# Nanobody recognition of an arachnid SH3 domain-binding glutamic acid-rich protein

The target is the SH3 domain-binding glutamic acid-rich protein from Arachnida, possibly a single domain of it: MTIKVYISGISGNHEIRKQQQRVLFILSSLKIDFEVIDITEMGKENEREFMRTQCKLHNKPNPLPPQVFNEDDYCGDYEDFESANEDDQLRPFLKLGSGKISHGGNGMCEDSKETNQILSNVETGESEALKA

The starting nanobody, numbered sequentially along its chain, is: QVQLQESGGGLVQAGGSLRLSCAASGSIKDNDLVGWYRQAPGKQREFVAISIGDGTSYAGSVKGRFTISRDNAKNTVYLQMNSLEPEDTAVYYCNVQDDDGGYWGQGTQVTVSA

Predicted starting complex, target first:
Amino acid sequence: MTIKVYISGISGNHEIRKQQQRVLFILSSLKIDFEVIDITEMGKENEREFMRTQCKLHNKPNPLPPQVFNEDDYCGDYEDFESANEDDQLRPFLKLGSGKISHGGNGMCEDSKETNQILSNVETGESEALKA
Amino acid sequence: QVQLQESGGGLVQAGGSLRLSCAASGSIKDNDLVGWYRQAPGKQREFVAISIGDGTSYAGSVKGRFTISRDNAKNTVYLQMNSLEPEDTAVYYCNVQDDDGGYWGQGTQVTVSA
């Protein structure tokens, strides 16, 4: 399983750059393998549309980078990632069902059953443009 | 503002190796996002590799052949390129994203002959 982070590699928006940097740094610190998808590159139109569609299906109508996926399964945006990290719930948030828990070894908030989170986030919405 | 200078490019035979270096004029911190991109003649720039902290990510076409590394004490980013193929021919660019902005070098040419 590979965590995919959709980013804007040439964003002029300082906040987006900081958020992307923080997400990737946290993943690296926890030894979680990741792949980066830069949606601002020419020829990445399919990947950009996939990200937008999945985010919209999960009540994120104006998706801005960074957006976090486990393979093709949507995990959340920066606020969701940061909240999960603060709550010691990052591995369940990333849908990583086994392995070391990133913060503590005593609590097992295991909800790695892959289908349940789709049902809670299926709604419509609008999004701000991915324009930087 | 950080200035970046790539070096180590050149002409190499297929199957050969090169090591690219990228010297930064300022500090590279552990949480700075550093990377390599490349652009072949007539093609769009494409992602090659990134590094942040202990984490790395590679384009599928270079996995297993290229290794990004960094030496923050020397403010230098490296790209070790092994098993080079003619399709790797491109200008290679270093990129650094720190708390203040994103910066690019001017590029170094890599040419892989069959």

All complexes described here are modeled, and all binding outcomes are predictions rather than measurements.

Mutant 1. With S57→I in CDR2 and D100→Y in CDR3, the nanobody is predicted to be a worse binder. Both changes replace small polar side chains with larger, more hydrophobic ones. Neither the start nor the mutant settles into a reliable pose, so no contacts explain the difference. The start remains the running best.

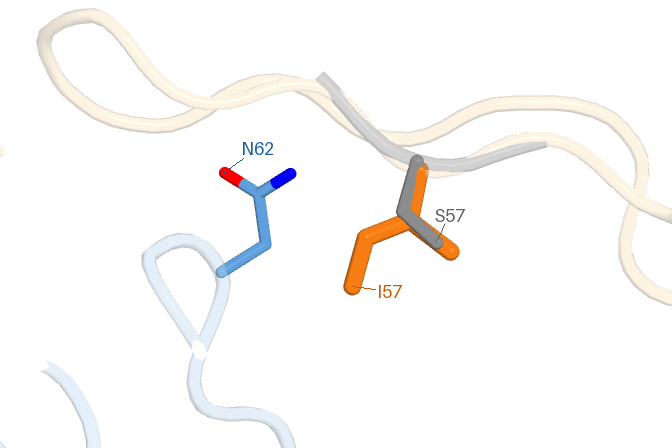
S57→I near target N62, with the old binder overlaid on the new pose; old side chains are gray, new ones orange and target residues blue. Here and below, any dashes link polar atoms that lie close in one sampled model; the description keeps to bonds found in a majority of the models.

Mutant 2. G55→S in CDR2 and D99→N in CDR3 give a complex expected to be far tighter than the running best. A defined pose emerges, in which the S55 hydroxyl can hydrogen-bond to the target's helical S28 while the residue rests against S28 and strand residue F34. N99 grazes target H14 and Q21. Either the added hydroxyl or the lost negative charge could be responsible, and both changes carry forward.

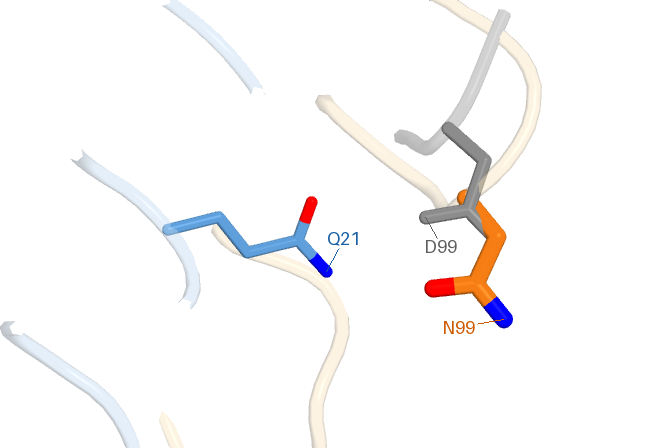
D99→N beside target Q21.

Mutant 3. The mutant carrying D32→T in CDR1 and S55→L in CDR2 is predicted to bind far worse. D32 only brushes target Q21, whereas S55 hydrogen-bonds to S28 and lies against F34. Leucine cannot make that bond and needs more room, which may be why the pose is lost, although T32 could contribute.

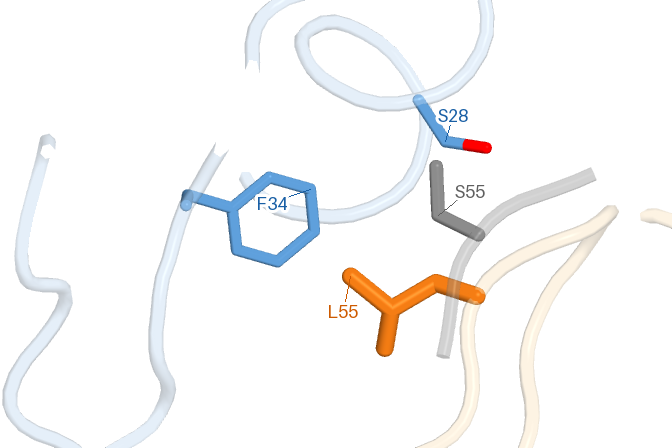
S55→L with target S28 and F34.

Mutant 4. I52→L and T56→L, both in CDR2, make a much poorer predicted binder, with no dependable pose. In the running best, I52 sits against L24 and F25 of the target helix, and its backbone hydrogen-bonds to S28; T56 scarcely reaches F34. Leucine is as hydrophobic as isoleucine but branches farther from the backbone, so a mismatch of shape is plausible at either position.

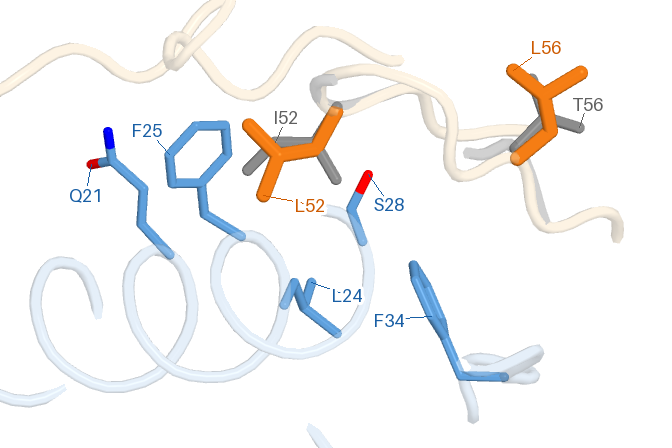
I52→L and T56→L on the earlier pose, with target Q21, L24, F25, S28 and F34.

Mutant 5. Combining D32→A in CDR1 with G53→L in CDR2 tightens predicted binding. Where glycine hardly meets target F25 and S28, L53 packs against F25, S28 and S29. A32 gives up a marginal contact with Q21, but neighboring binder L33 now lies against that residue. The added nonpolar packing seems to outweigh the loss of a backbone hydrogen bond from binder D54 to target S28. This mutant becomes the running best.

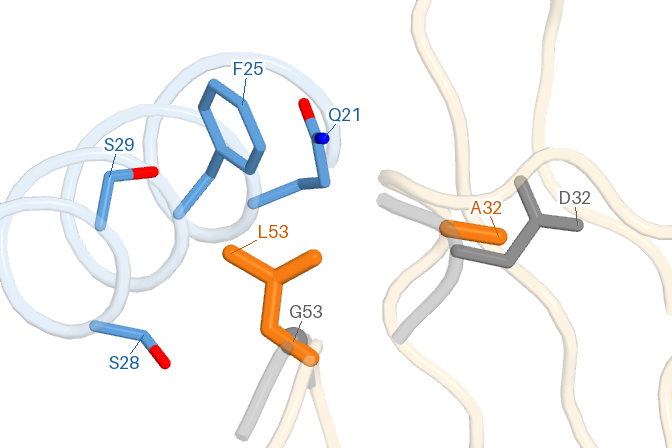
G53→L and D32→A with target Q21, F25, S28 and S29.

Mutant 6. With S57→D in CDR2 and A59→E just beyond it, the nanobody is expected to bind far more weakly. S57 rests on target V36 and hydrogen-bonds to its backbone, while A59 lies at the edge of target E41. The mutant has no reliable pose. Repulsion is a reasonable inference, since the new carboxylates would approach an acidic stretch containing E35, D38 and E41.

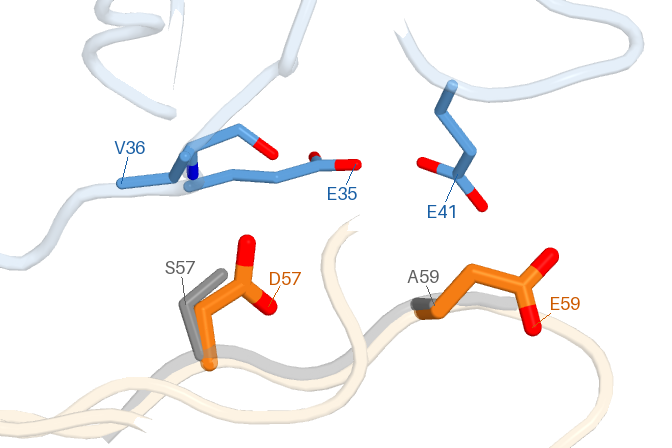
S57→D and A59→E on the earlier pose, with target E35, V36 and E41.

Mutant 7. L33→P in CDR1, I50→V in CDR2 and G102→L in CDR3 yield a far worse binder in the model, and the pose dissolves. L33 had covered target Q21 and L24, I50 had pressed on V36, and G102 had skimmed R17. Proline constrains the backbone, valine shortens a packing side chain, and leucine adds bulk where there was none. Any of these could be costly.

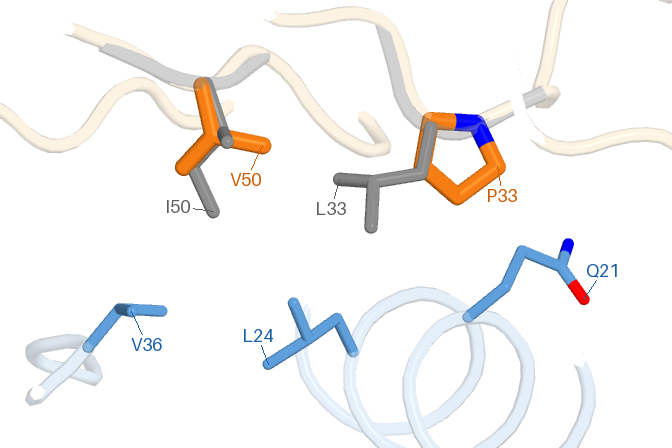
L33→P and I50→V on the earlier pose, with target Q21, L24 and V36.

Mutant 8. A32→S in CDR1 with G102→Q in CDR3 is predicted to be looser than the running best. The complex keeps a defined pose, and Q102 packs against target R17, which glycine only skims. Position 32 makes no lasting contact as either alanine or serine. The contacts do not explain the decline, and they show that an added contact need not improve a design.

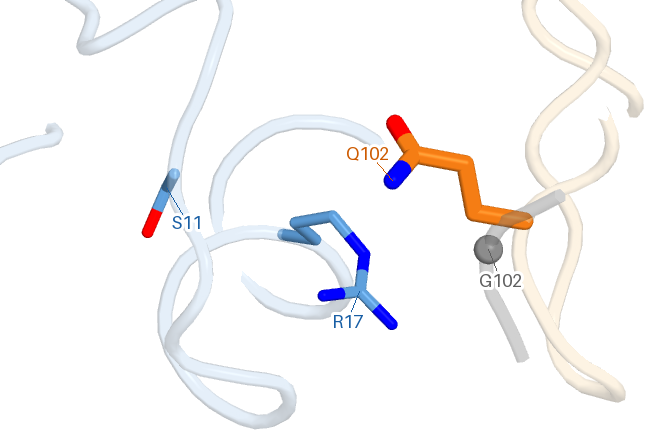
G102→Q with target S11 and R17.

Mutant 9. The CDR2 mutant I50→W, L53→V, S57→R binds far worse by prediction and has no settled pose. I50 and S57 both lie against target V36, where tryptophan and arginine would need much more space. Valine, meanwhile, has less reach than L53 toward F25, S28 and S29. Crowding at the strand, thinner packing on the helix, or both may be at work.

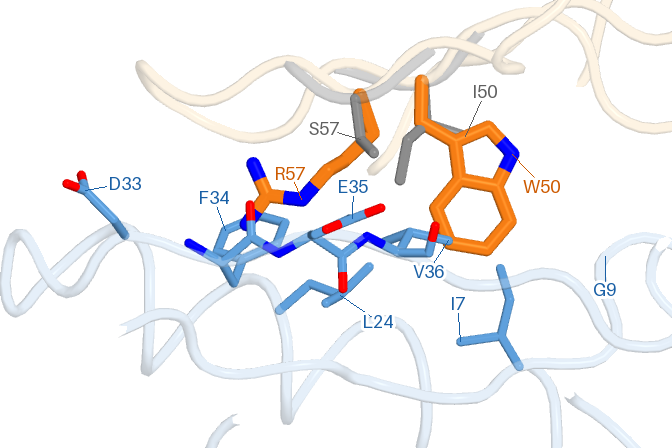
S57→R and I50→W on the earlier pose, with target residues including L24, F34, E35 and V36.

Mutant 10. L53→G in CDR2 and N99→D in CDR3 restore the starting residues and make a far weaker predicted binder. Glycine removes the side chain covering target F25, S28 and S29, and aspartate returns a charge where N99 lightly meets H14, K18 and Q21. Mutant 2 holds a pose with G53 and this one does not, hinting that N99 matters more than its contacts suggest. The two also differ at position 32, however.

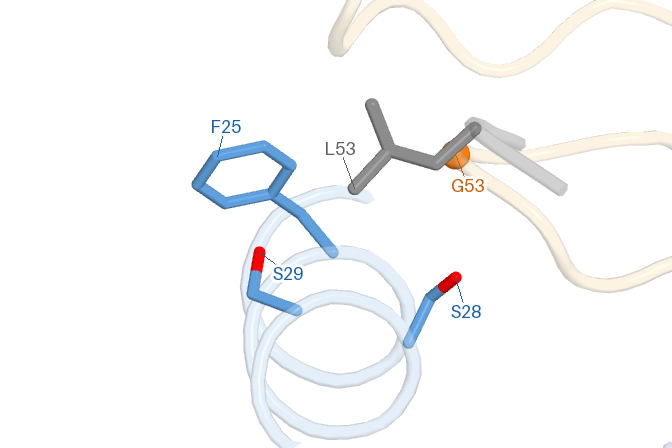
L53→G on the earlier pose, with target F25, S28 and S29.

Mutant 11. D30→S and N31→S in CDR1, together with D54→E in CDR2, are expected to bind more tightly than the running best. Position 30 has no steady contact before or after. S31 preserves asparagine's backbone hydrogen bond to target Q21 and its packing on F25. E54 keeps the salt bridge to target K31 but lacks aspartate's hydrogen bond to S28. No new contact accounts for the gain, though the longer acid may meet the lysine more comfortably. All three changes carry forward.

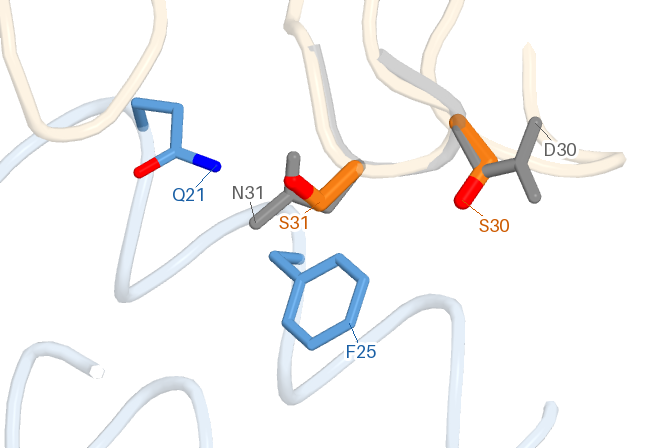
N31→S and D30→S with target Q21 and F25, the old binder overlaid on the new pose.

Mutant 12. With L53→Y and S57→R in CDR2 and D100→V in CDR3, modeled binding is far worse and no clear pose remains. D100 has no regular target partner, so suspicion falls on CDR2. Tyrosine puts a rigid ring where leucine fits against F25, S28 and S29, and arginine replaces the compact serine bonded to the V36 backbone. As in mutant 9, R57 is not tested alone.

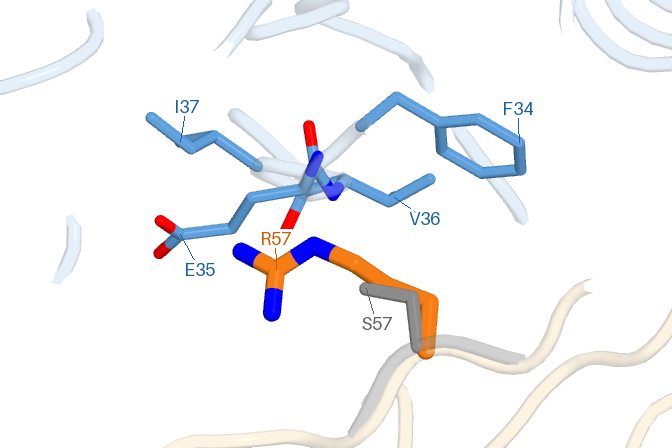
S57→R on the earlier pose, with target F34, E35, V36 and I37.

Mutant 13. S31→D in CDR1 and L53→G in CDR2 produce a much worse predicted binder, without a trustworthy pose. Both original residues pack on target F25, and S31 also bonds through its backbone to Q21. The mutant strips a side chain from one flank of the aromatic ring and brings a charge to another, which probably suits this nonpolar surface poorly.

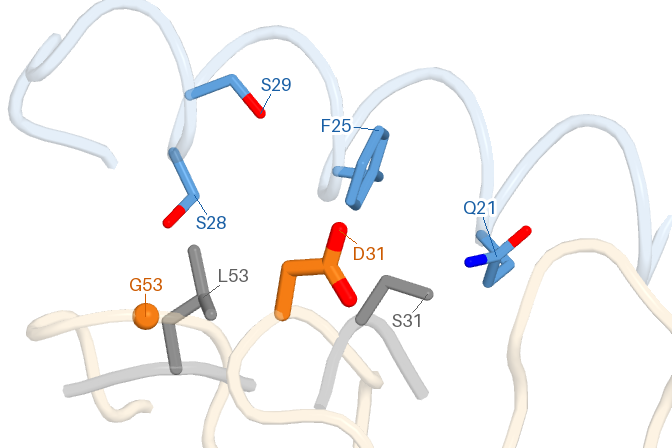
L53→G and S31→D with target Q21, F25, S28 and S29.

Mutant 14. S31→A in CDR1 with I52→T and L53→V in CDR2 is computed to be far looser than the running best. All three positions ordinarily touch target F25, and all three become smaller. Threonine also introduces a hydroxyl where I52 meets L24. The backbone groups that bond to Q21 and S28 are still present, so the loss of the pose may reflect poorer side-chain packing.

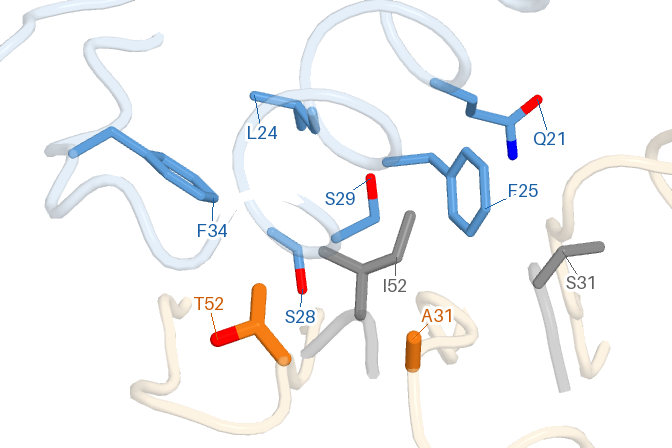
I52→T and S31→A with target Q21, L24, F25, S28, S29 and F34.

Mutant 15. The mutant bearing L53→V and S57→G in CDR2 and D98→Y in CDR3 is predicted to bind far worse, with no well-defined pose. Valine shortens the side chain facing target F25, S28 and S29, while glycine removes the hydroxyl available to the V36 backbone. CDR2 may thus lose its hold on helix and strand together. D98 has no persistent contact, but an effect of tyrosine cannot be excluded.

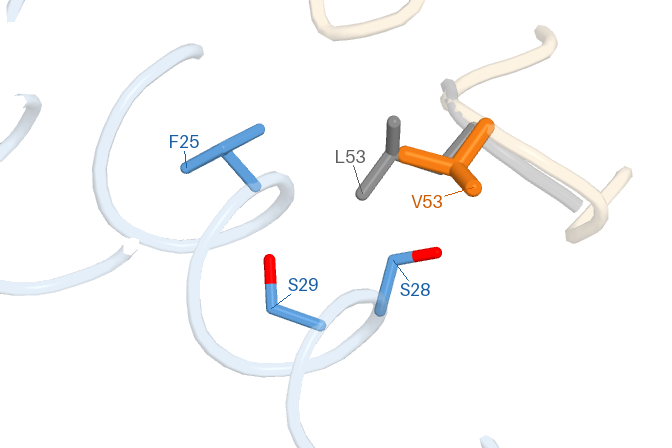
L53→V on the earlier pose, with target F25, S28 and S29.

Mutant 16. I52→V in CDR2 and N99→R in CDR3 give a far poorer binder in the model, and the pose becomes uncertain. Valine keeps isoleucine's branching but offers less surface to target L24 and F25. Arginine brings a long cationic side chain to where N99 just reaches K18 and Q21. Reduced packing and repulsion from the lysine are both plausible causes.

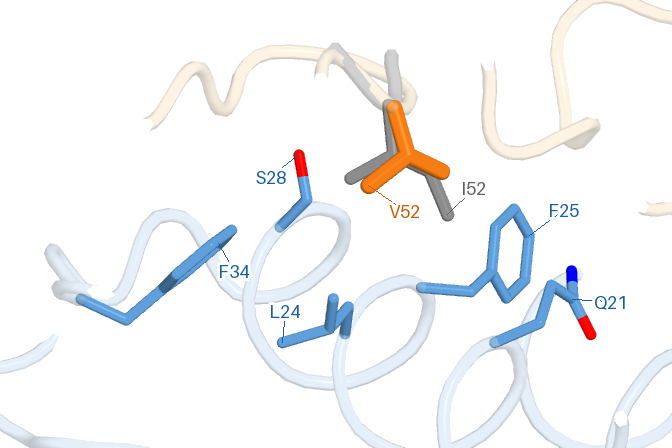
I52→V on the earlier pose, with target Q21, L24, F25, S28 and F34.

Mutant 17. S31→N in CDR1, T56→I in CDR2 and D100→G in CDR3 are expected to weaken binding greatly, leaving no reliable pose. The contacts offer little explanation: asparagine at 31 earlier made the same contacts with target Q21 and F25 as serine, and neither T56 nor D100 steadily touches the target. Altered loop conformation is one possibility.

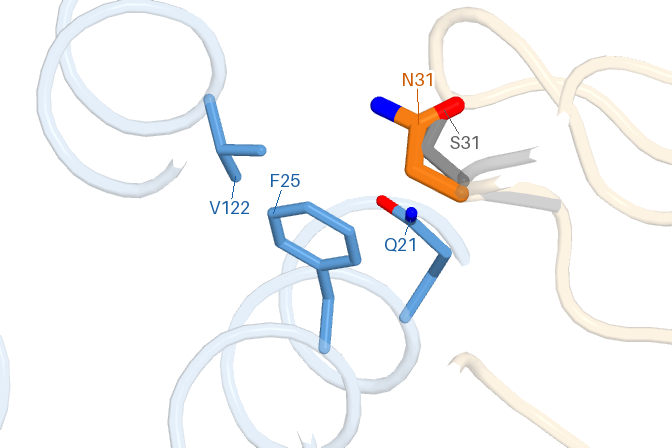
S31→N with target Q21, F25 and V122.

The best design overall is mutant 11, which carries D30→S, N31→S, D32→A, G53→L, D54→E, G55→S and D99→N. It has a confidently modeled interface and is predicted to bind far better than the start.

Its sequence is: QVQLQESGGGLVQAGGSLRLSCAASGSIKSSALVGWYRQAPGKQREFVAISILESTSYAGSVKGRFTISRDNAKNTVYLQMNSLEPEDTAVYYCNVQDNDGGYWGQGTQVTVSA

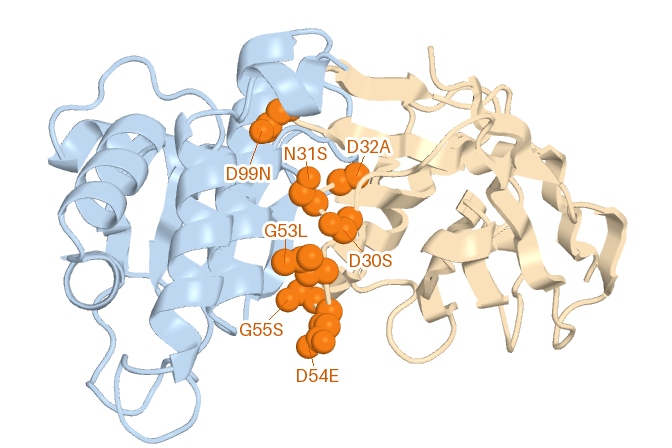
The final complex, with the target pale blue, the binder pale orange and side chains that differ from the start as orange spheres.

The predictions favor a binder that spans the target helix from R17 to S29 and the nearby strand at F34 and V36. On the helix, they favor aliphatic side chains of particular shapes: binder L33 against Q21 and L24, I52 against L24 and F25, and L53 against F25, S28 and S29. Binder I50 supplies similar packing on V36.

Compact polar residues suit the hydrogen-bonding sites, with binder S55 at target S28 and S57 at the V36 backbone. The backbones of binder S31 and I52 bond to Q21 and S28, respectively. An acid at binder position 54 pairs with target K31, and the designs predicted to bind best have neutral asparagine at 99. Binder Q97 bonds to R17, while framework residues Y37, R45 and W104 meet target I10, F47 meets D38, and K43 meets M42; these binder positions are never varied.

The predictions disfavor shrinking or reshaping the aliphatic residues, putting bulk at 50, 55 or 57, adding acids near the target's acidic stretch or F25, and placing a charge at 99. Because every mutant combines changes, these preferences are inferences from groups of substitutions, and none is established for a single residue.